Q: A methionine stands out at this site, touched by both the first and third helices of a 68-residue minibinder. It belongs to the target, a TraB/GumN family protein from Bacteroidota.

The target sequence is: MRNRFALLLFLLGTLAYGQSKNKILVIGTFHFHLVQSQFGIDFDINSKDNQQEISHIIDQIIDYKPTKIFVEWEYSKQQELDELYTMYLKDKTFTSIKKKYGENETMYFESEVQQIGFKLAERLKQDKLYAFDYFLEEPNDLIMQAIEKANQGDLMNEIQHDFGEYAQLLLSKFQQEKSIKELLLFFNNKELEDRLNTGYISLFNRIGSKEDFSGAYFVSERNKRNLYMYSLIQKQLNKEDERIVVIVGGQHSAGFRDFIRDDKNVERIELEEILN

The starting binder is: MTEEQRERRLKARFILVRLGSMDYPSERVAKAAAAKAATIDVENPTAEDVAELKAILDQGKEDLRESR

Predicted starting complex, target first:
């Protein structure tokens, strides 16, 4: 009787010392260096207007005071990321990086990794950014063969319609909106993220005849990549990391929403709470 | 419509969806996919159309493997 009561008081005392949650701001992105080639629109991250907007966005994220910055870089290439960041820090330019990779390799200096990640880390005087990407090759041949073998023309029509509407929504937004801030807020809208996620579970998951699980396998591999990426973030969090930032492509950001909701150790911060 | 024509339509439409959904394509692949999408007759694709789309998709996978 007394020993059982003492155990309960011990457990309550532990709770009274407070368990804090890591606050996670996820910034879903649209890959700045690819917008023009993907959508055929005039978009130059290096313009004076865009650079001024990037600076204002970074100012607002600084006020959030993140302790770690996670970027979509292959986790096994952390040393490469460290080297690139060190090159940027020498003069706060991309000159050395451009010399190393060539001016046409824009993913190394025009993507959100550098344009937000490196600049934010430098402004916060952080020594590094954290790589968390996990590469998995998509089994496109498998599901293409499965939908053909099952003669699923009607399902293909649904897939084309759903993804075509999504693509048109993105194109229309890029044609109407020139503000990087407003584009980022759009890409981090929950309704848009849910729209993207719905296509996979509702449509791709149905590819294949009754005993052919190729569609479900494809969706599971996509979810596996997202889950492994999230695991790499979790493993690099300490209890001292009160606030963190995750910079990642919008389809991964959409996949993370459910993981964060179900993770008792973290609290989601929405981008619209930061970029007003 | 013949069985062969139906198969080509399925393949072409599927590949176009995958190219439009590709995460982090190279600029070359993004341009090639957009150009092909703009010119292809998706209702009646040729065998050459399907082969070209497949080559673009394969290049995209190779580019991703090399960048990672």

How do the two fit together?

A: That methionine is M144. Binder helix 1 lies across it and nearby hydrophobic residues, the following loop reaches target H31 and H252, and helix 3 runs beside an acidic stretch. All structures and binding changes here are computed, not measured.

Q: What does R to Y at position 13, in binder helix 1, do?

A: It is predicted to weaken binding greatly. The arginine rests on target M156 and Q160 and hydrogen bonds to N157 and Q160. The variant cannot be placed reliably, so a poor fit for the rigid, neutral ring is only an inference. R13 stays.

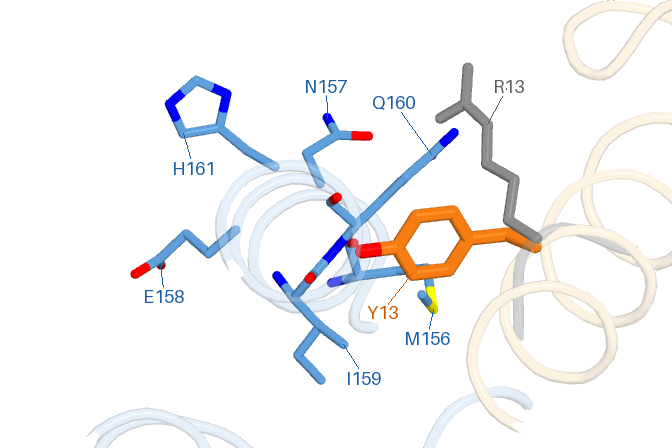
R to Y at position 13 is overlaid on the earlier pose, with the old side chain gray, the new one orange, and target residues including M156, N157 and Q160 blue. Each close-up shows one of several predicted models, with close polar atoms joined by dashes; the description keeps to bonds found in a majority of the models.

Q: And L to I at position 57, in helix 3?

A: Predicted binding is about the same. Isoleucine settles against target N140, which leucine only grazes, but some packing elsewhere is lost, including binder K54 on target M144. The mutation is not kept.

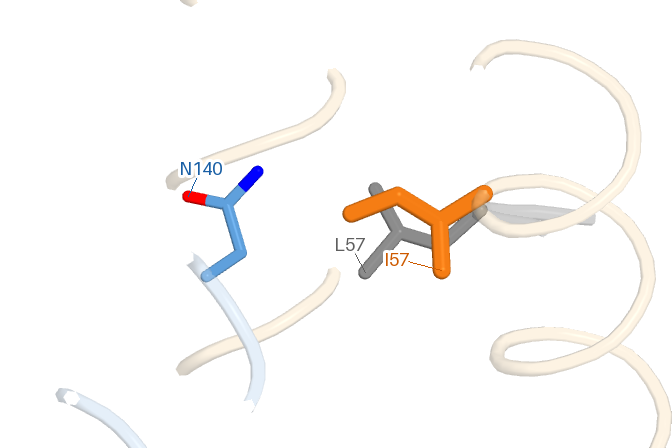
L to I at position 57 is shown beside target N140.

Q: What about A to S at position 34, in helix 2?

A: This step leaves predicted binding essentially unchanged. Alanine has no stable partner, and serine merely brushes target S37 and Q38, suggesting a peripheral position. A34 remains.

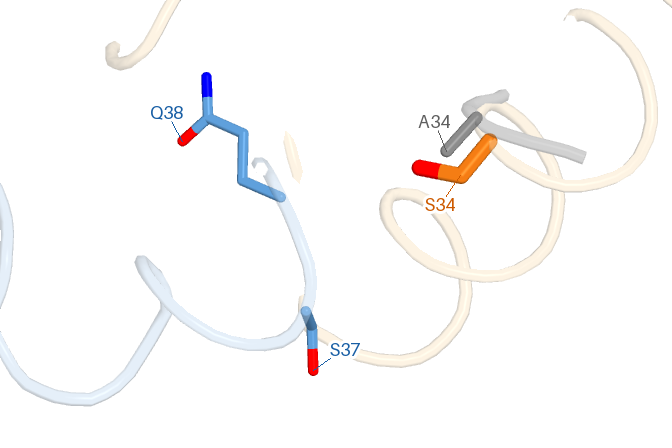
A to S at position 34 appears with target S37 and Q38.

Q: How does E to Q at position 66, in helix 3, fare?

A: It is predicted to bind about as well. Glutamate makes no lasting contact, and glutamine only skims target K77. The start is still the best design so far.

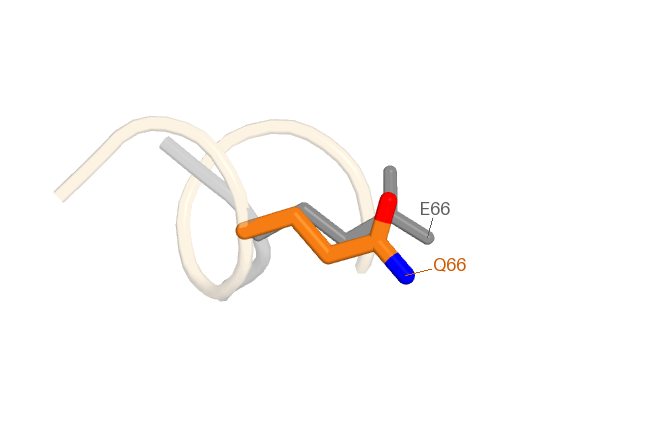
E to Q at position 66 is shown with no target residue near enough to draw.

Q: What follows from K to R at position 11, in helix 1?

A: The mutation is predicted to strengthen binding greatly. Both side chains lie on target M144 and form a salt bridge with E148, but arginine also packs against E148. Its broad, flat charged group probably covers that glutamate more fully. This becomes the best design so far.

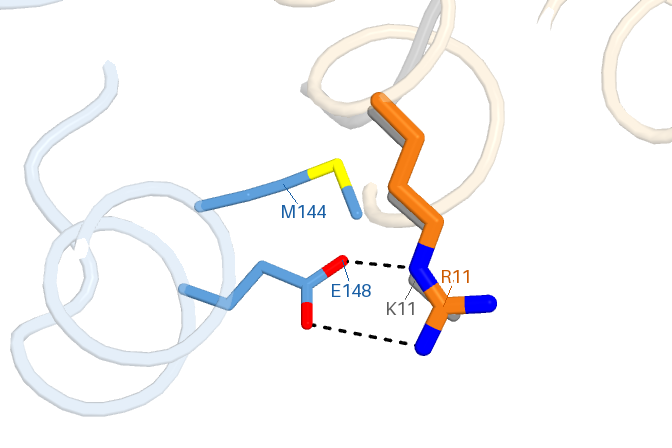
K to R at position 11 is drawn with target M144 and E148.

Q: And R to E at position 11?

A: That variant is predicted to bind far worse. Contact with target M144 survives, but a negative charge now faces E148, so repulsion likely replaces attraction. Binder K54 also loses its salt bridge to target D141. R11 stays.

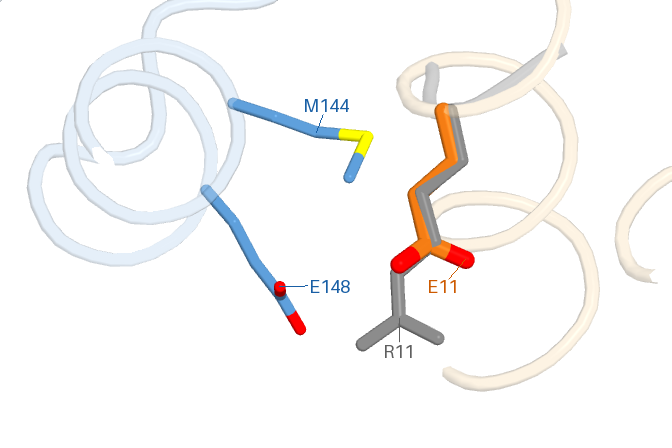
R to E at position 11 is shown beside target M144 and E148.

Q: What happens with D to E at position 23, in the binder's loop?

A: Binding is predicted to weaken. Aspartate hydrogen bonds to target H31 and H252 and touches Q251, despite the like charge of nearby E72. Glutamate keeps the H252 bond and gains a salt bridge to R225, but loses the H31 bond and Q251 contact. The extra length may fit poorly, and D23 is retained.

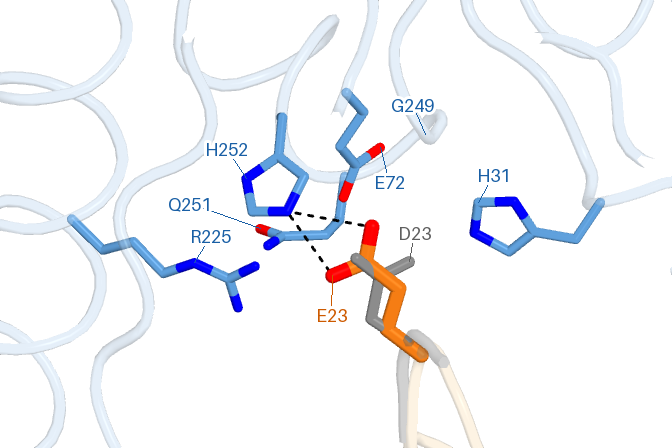
D to E at position 23 appears among target H31, E72, R225, Q251 and H252.

Q: How about A to Y at position 30, in helix 2?

A: It is predicted to bind worse. Tyrosine adds target L34 to alanine's contacts with S37 and Q38, but binder D23 loses its bond to target H252, and binder Y24 leaves target H31. The bulky ring may displace the loop, and it is not kept.

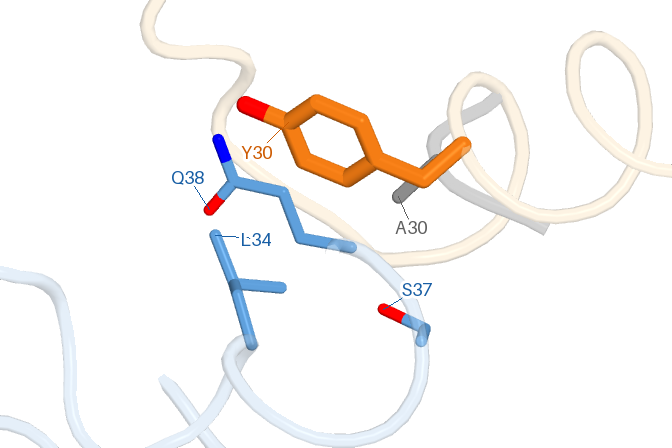
A to Y at position 30 is drawn with target L34, S37 and Q38.

Q: What does R to Y at position 68, the binder's C terminus, do?

A: Predicted binding hardly moves. Tyrosine keeps the backbone hydrogen bond to target K77 and trades a salt bridge with D133 for hydrogen bonds to D133 and R225, plus packing against E74, D133 and F135. The exchange may simply balance out. R68 stays.

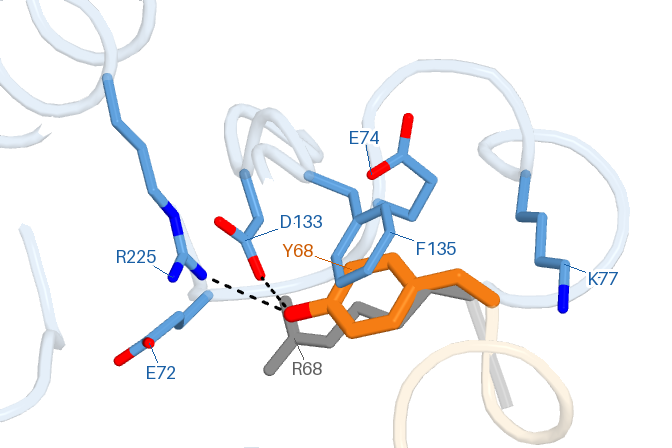
R to Y at position 68 is shown near target E74, K77, D133, F135 and R225.

Q: And D to N at position 23?

A: This step is predicted to weaken binding sharply, so it is dropped. Asparagine holds on to target H252 but loses H31 and Q251, while binder Y24 slips off target E72. Since the shape is so similar, aspartate's charge or its pair of accepting oxygens probably matters.

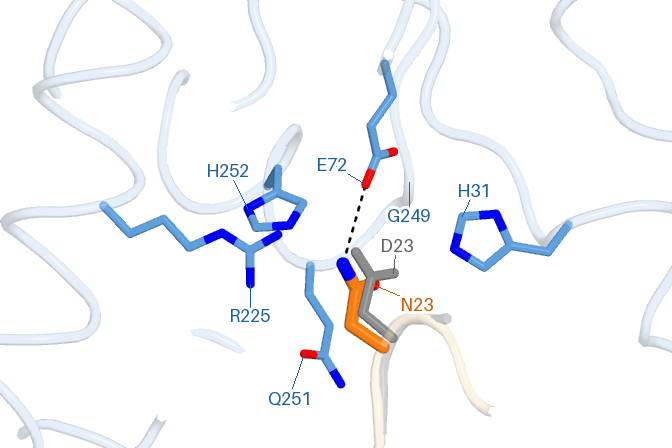
D to N at position 23 appears with target H31, E72, Q251 and H252.

Q: What about D to Y at position 23?

A: The variant is predicted to bind far worse and is set aside. No trustworthy arrangement emerges, so its contacts are unknown. The ring may be too large for aspartate's place beside the target histidines.

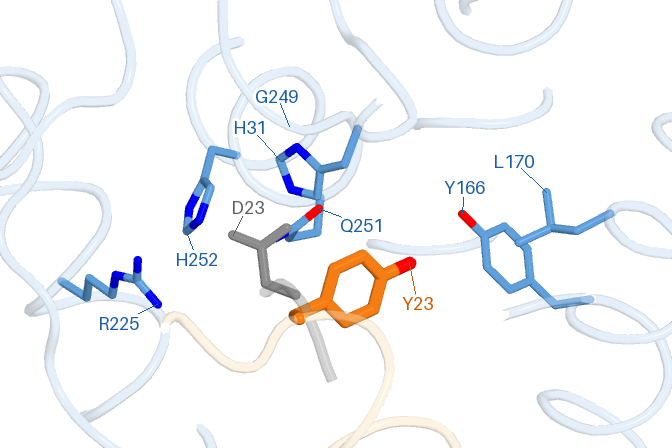
D to Y at position 23 is drawn among target H31, Y166, L170, R225 and H252.

Q: How does E to Y at position 27, in helix 2, turn out?

A: It is predicted to weaken binding greatly. A hydrogen bond to target T106 gives way to packing against S37, and binder Y24 shifts from target H31, H33 and E72 to L34 and Q38. As at position 30, a ring seems to disturb the neighboring loop. E27 remains.

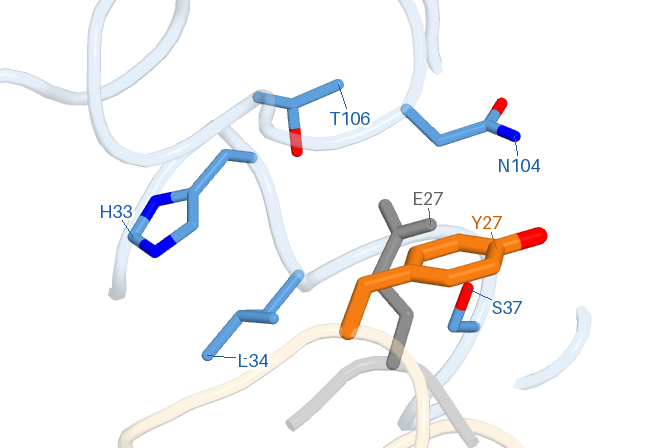
E to Y at position 27 is shown with target H33, L34, S37 and T106.

Q: What comes of R to K at position 13?

A: This variant is predicted to bind better. Lysine keeps the packing against target M156 and Q160 and the bond to N157, while giving up the bond to Q160. Elsewhere, binder S21 gains a backbone hydrogen bond to target Q251. A slimmer side chain may let the helix settle, though the contacts leave this uncertain. The best design so far now carries R11 and K13.

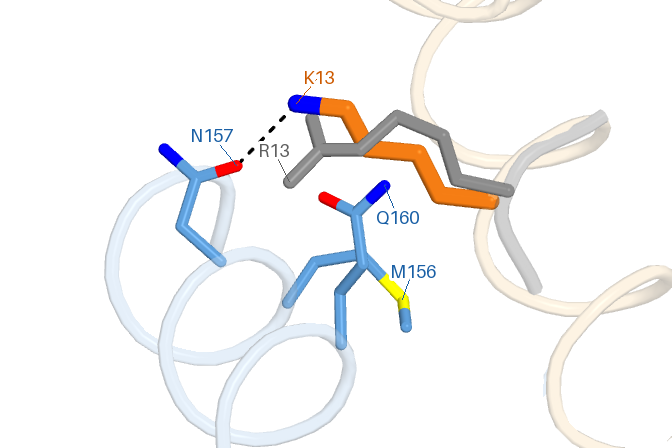
R to K at position 13 appears beside target M156, N157 and Q160.

Q: And R to K at position 18, also in helix 1?

A: Here the swap is predicted to weaken binding. Lysine preserves the salt bridge to target E138 and the packing against N140 and F218, but loses the N140 hydrogen bond and the F204 contact. Arginine's wider head probably serves polar and aromatic neighbors together. R18 stays.

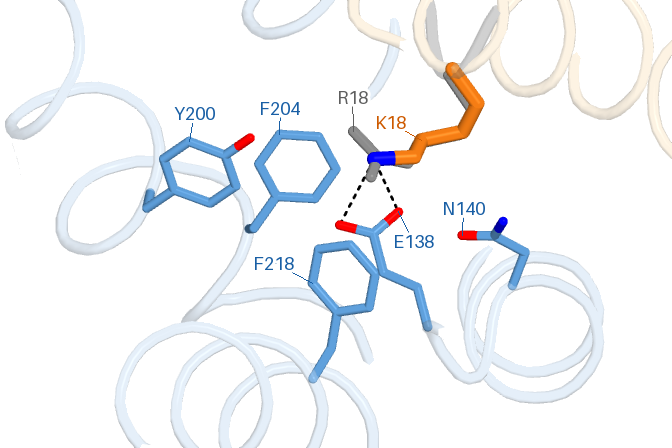
R to K at position 18 is drawn with target E138, N140, F204 and F218.

Q: What does K to Q at position 61, in helix 3, do?

A: It is predicted to strengthen binding. Lysine touches target E137 and forms a salt bridge with D141, whereas glutamine hydrogen bonds to the backbone of E138. Binder K54 and R65 gain packing against target M144 and E137, respectively, suggesting that helix 3 sits more snugly. Q61 joins the best design so far.

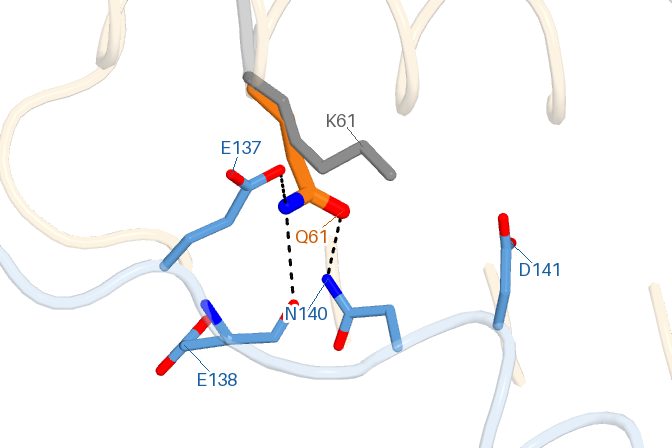
K to Q at position 61 is shown near target E137, E138 and D141.

Q: How about S to E at position 21, in helix 1?

A: Predicted binding stays about level. Serine hardly reaches target F163 and Y200, while glutamate leans on F163 and hydrogen bonds to Y200 and Q251. The cost of taking a charge out of water may offset those gains. S21 is retained.

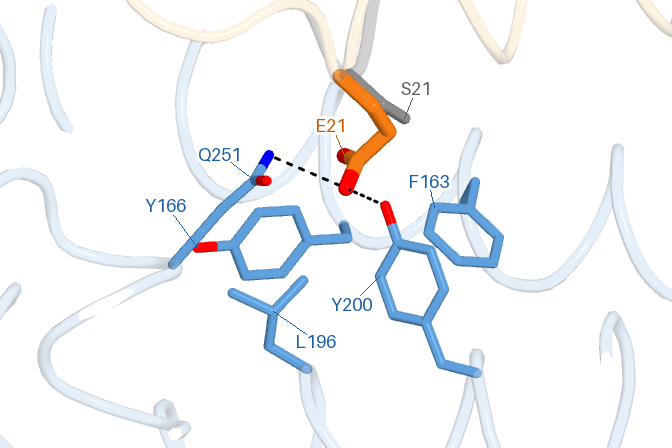
S to E at position 21 appears with target F163, Y200 and Q251.

Q: And D to T at position 23?

A: It is predicted to bind worse. In the best design so far, aspartate forms a salt bridge with target R225 and a hydrogen bond with H252. Threonine exchanges both for contact with Q251, including a hydrogen bond that apparently does not compensate. D23 stays.

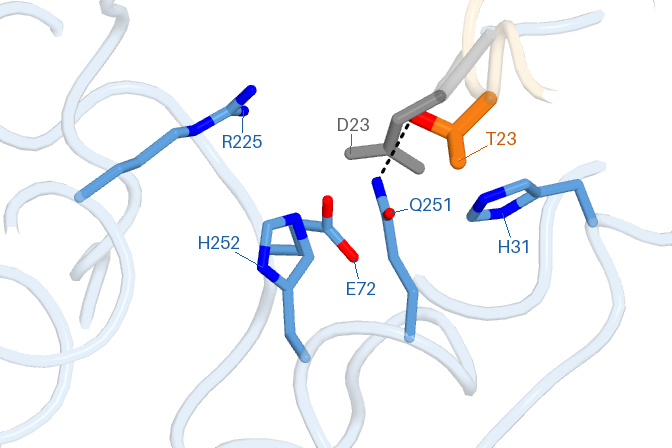
D to T at position 23 is drawn among target R225, Q251 and H252.

Q: Which design ranks highest overall?

A: The one combining K to R at position 11, R to K at position 13 and K to Q at position 61. It is predicted to bind far better than the start, with a confidently modelled interface.

Its sequence is: MTEEQRERRLRAKFILVRLGSMDYPSERVAKAAAAKAATIDVENPTAEDVAELKAILDQGQEDLRESR

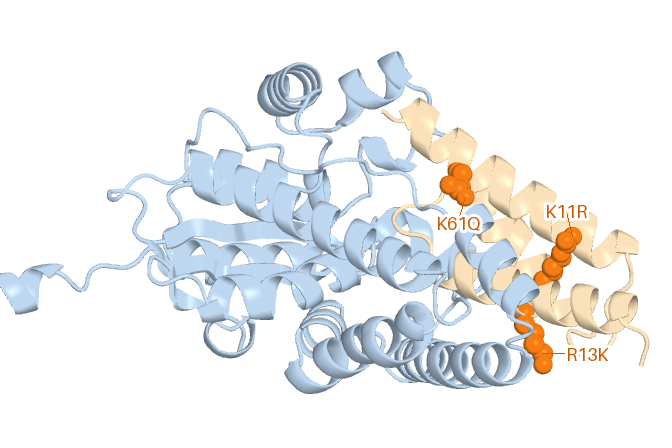
The final complex shows the target in pale blue and the binder in pale orange, with the changed side chains R11, K13 and Q61 as orange spheres.

Q: What does this target want from a binder?

A: The predictions favor specific positive side chains along helix 1: arginine at 11 against target M144 and E148, lysine at 13 beside M156 and N157, and arginine at 18 spanning E138, N140 and the nearby phenylalanines. Binder L10, F14, I15 and V17 supply hydrophobic packing, though no step tests them.

In the loop, they favor aspartate at 23 near target H252 and R225, with binder Y24 against target H31. Helix 2 does better with alanine at 30 and glutamate at 27 than with tyrosine, and helix 3 with glutamine at 61 reaching the target backbone.

They disfavor a negative charge at 11, lysine at 18, tyrosine at 13, and every replacement tried at 23. Extra contacts alone, as at 21, 57 and 68, bring no clear predicted gain.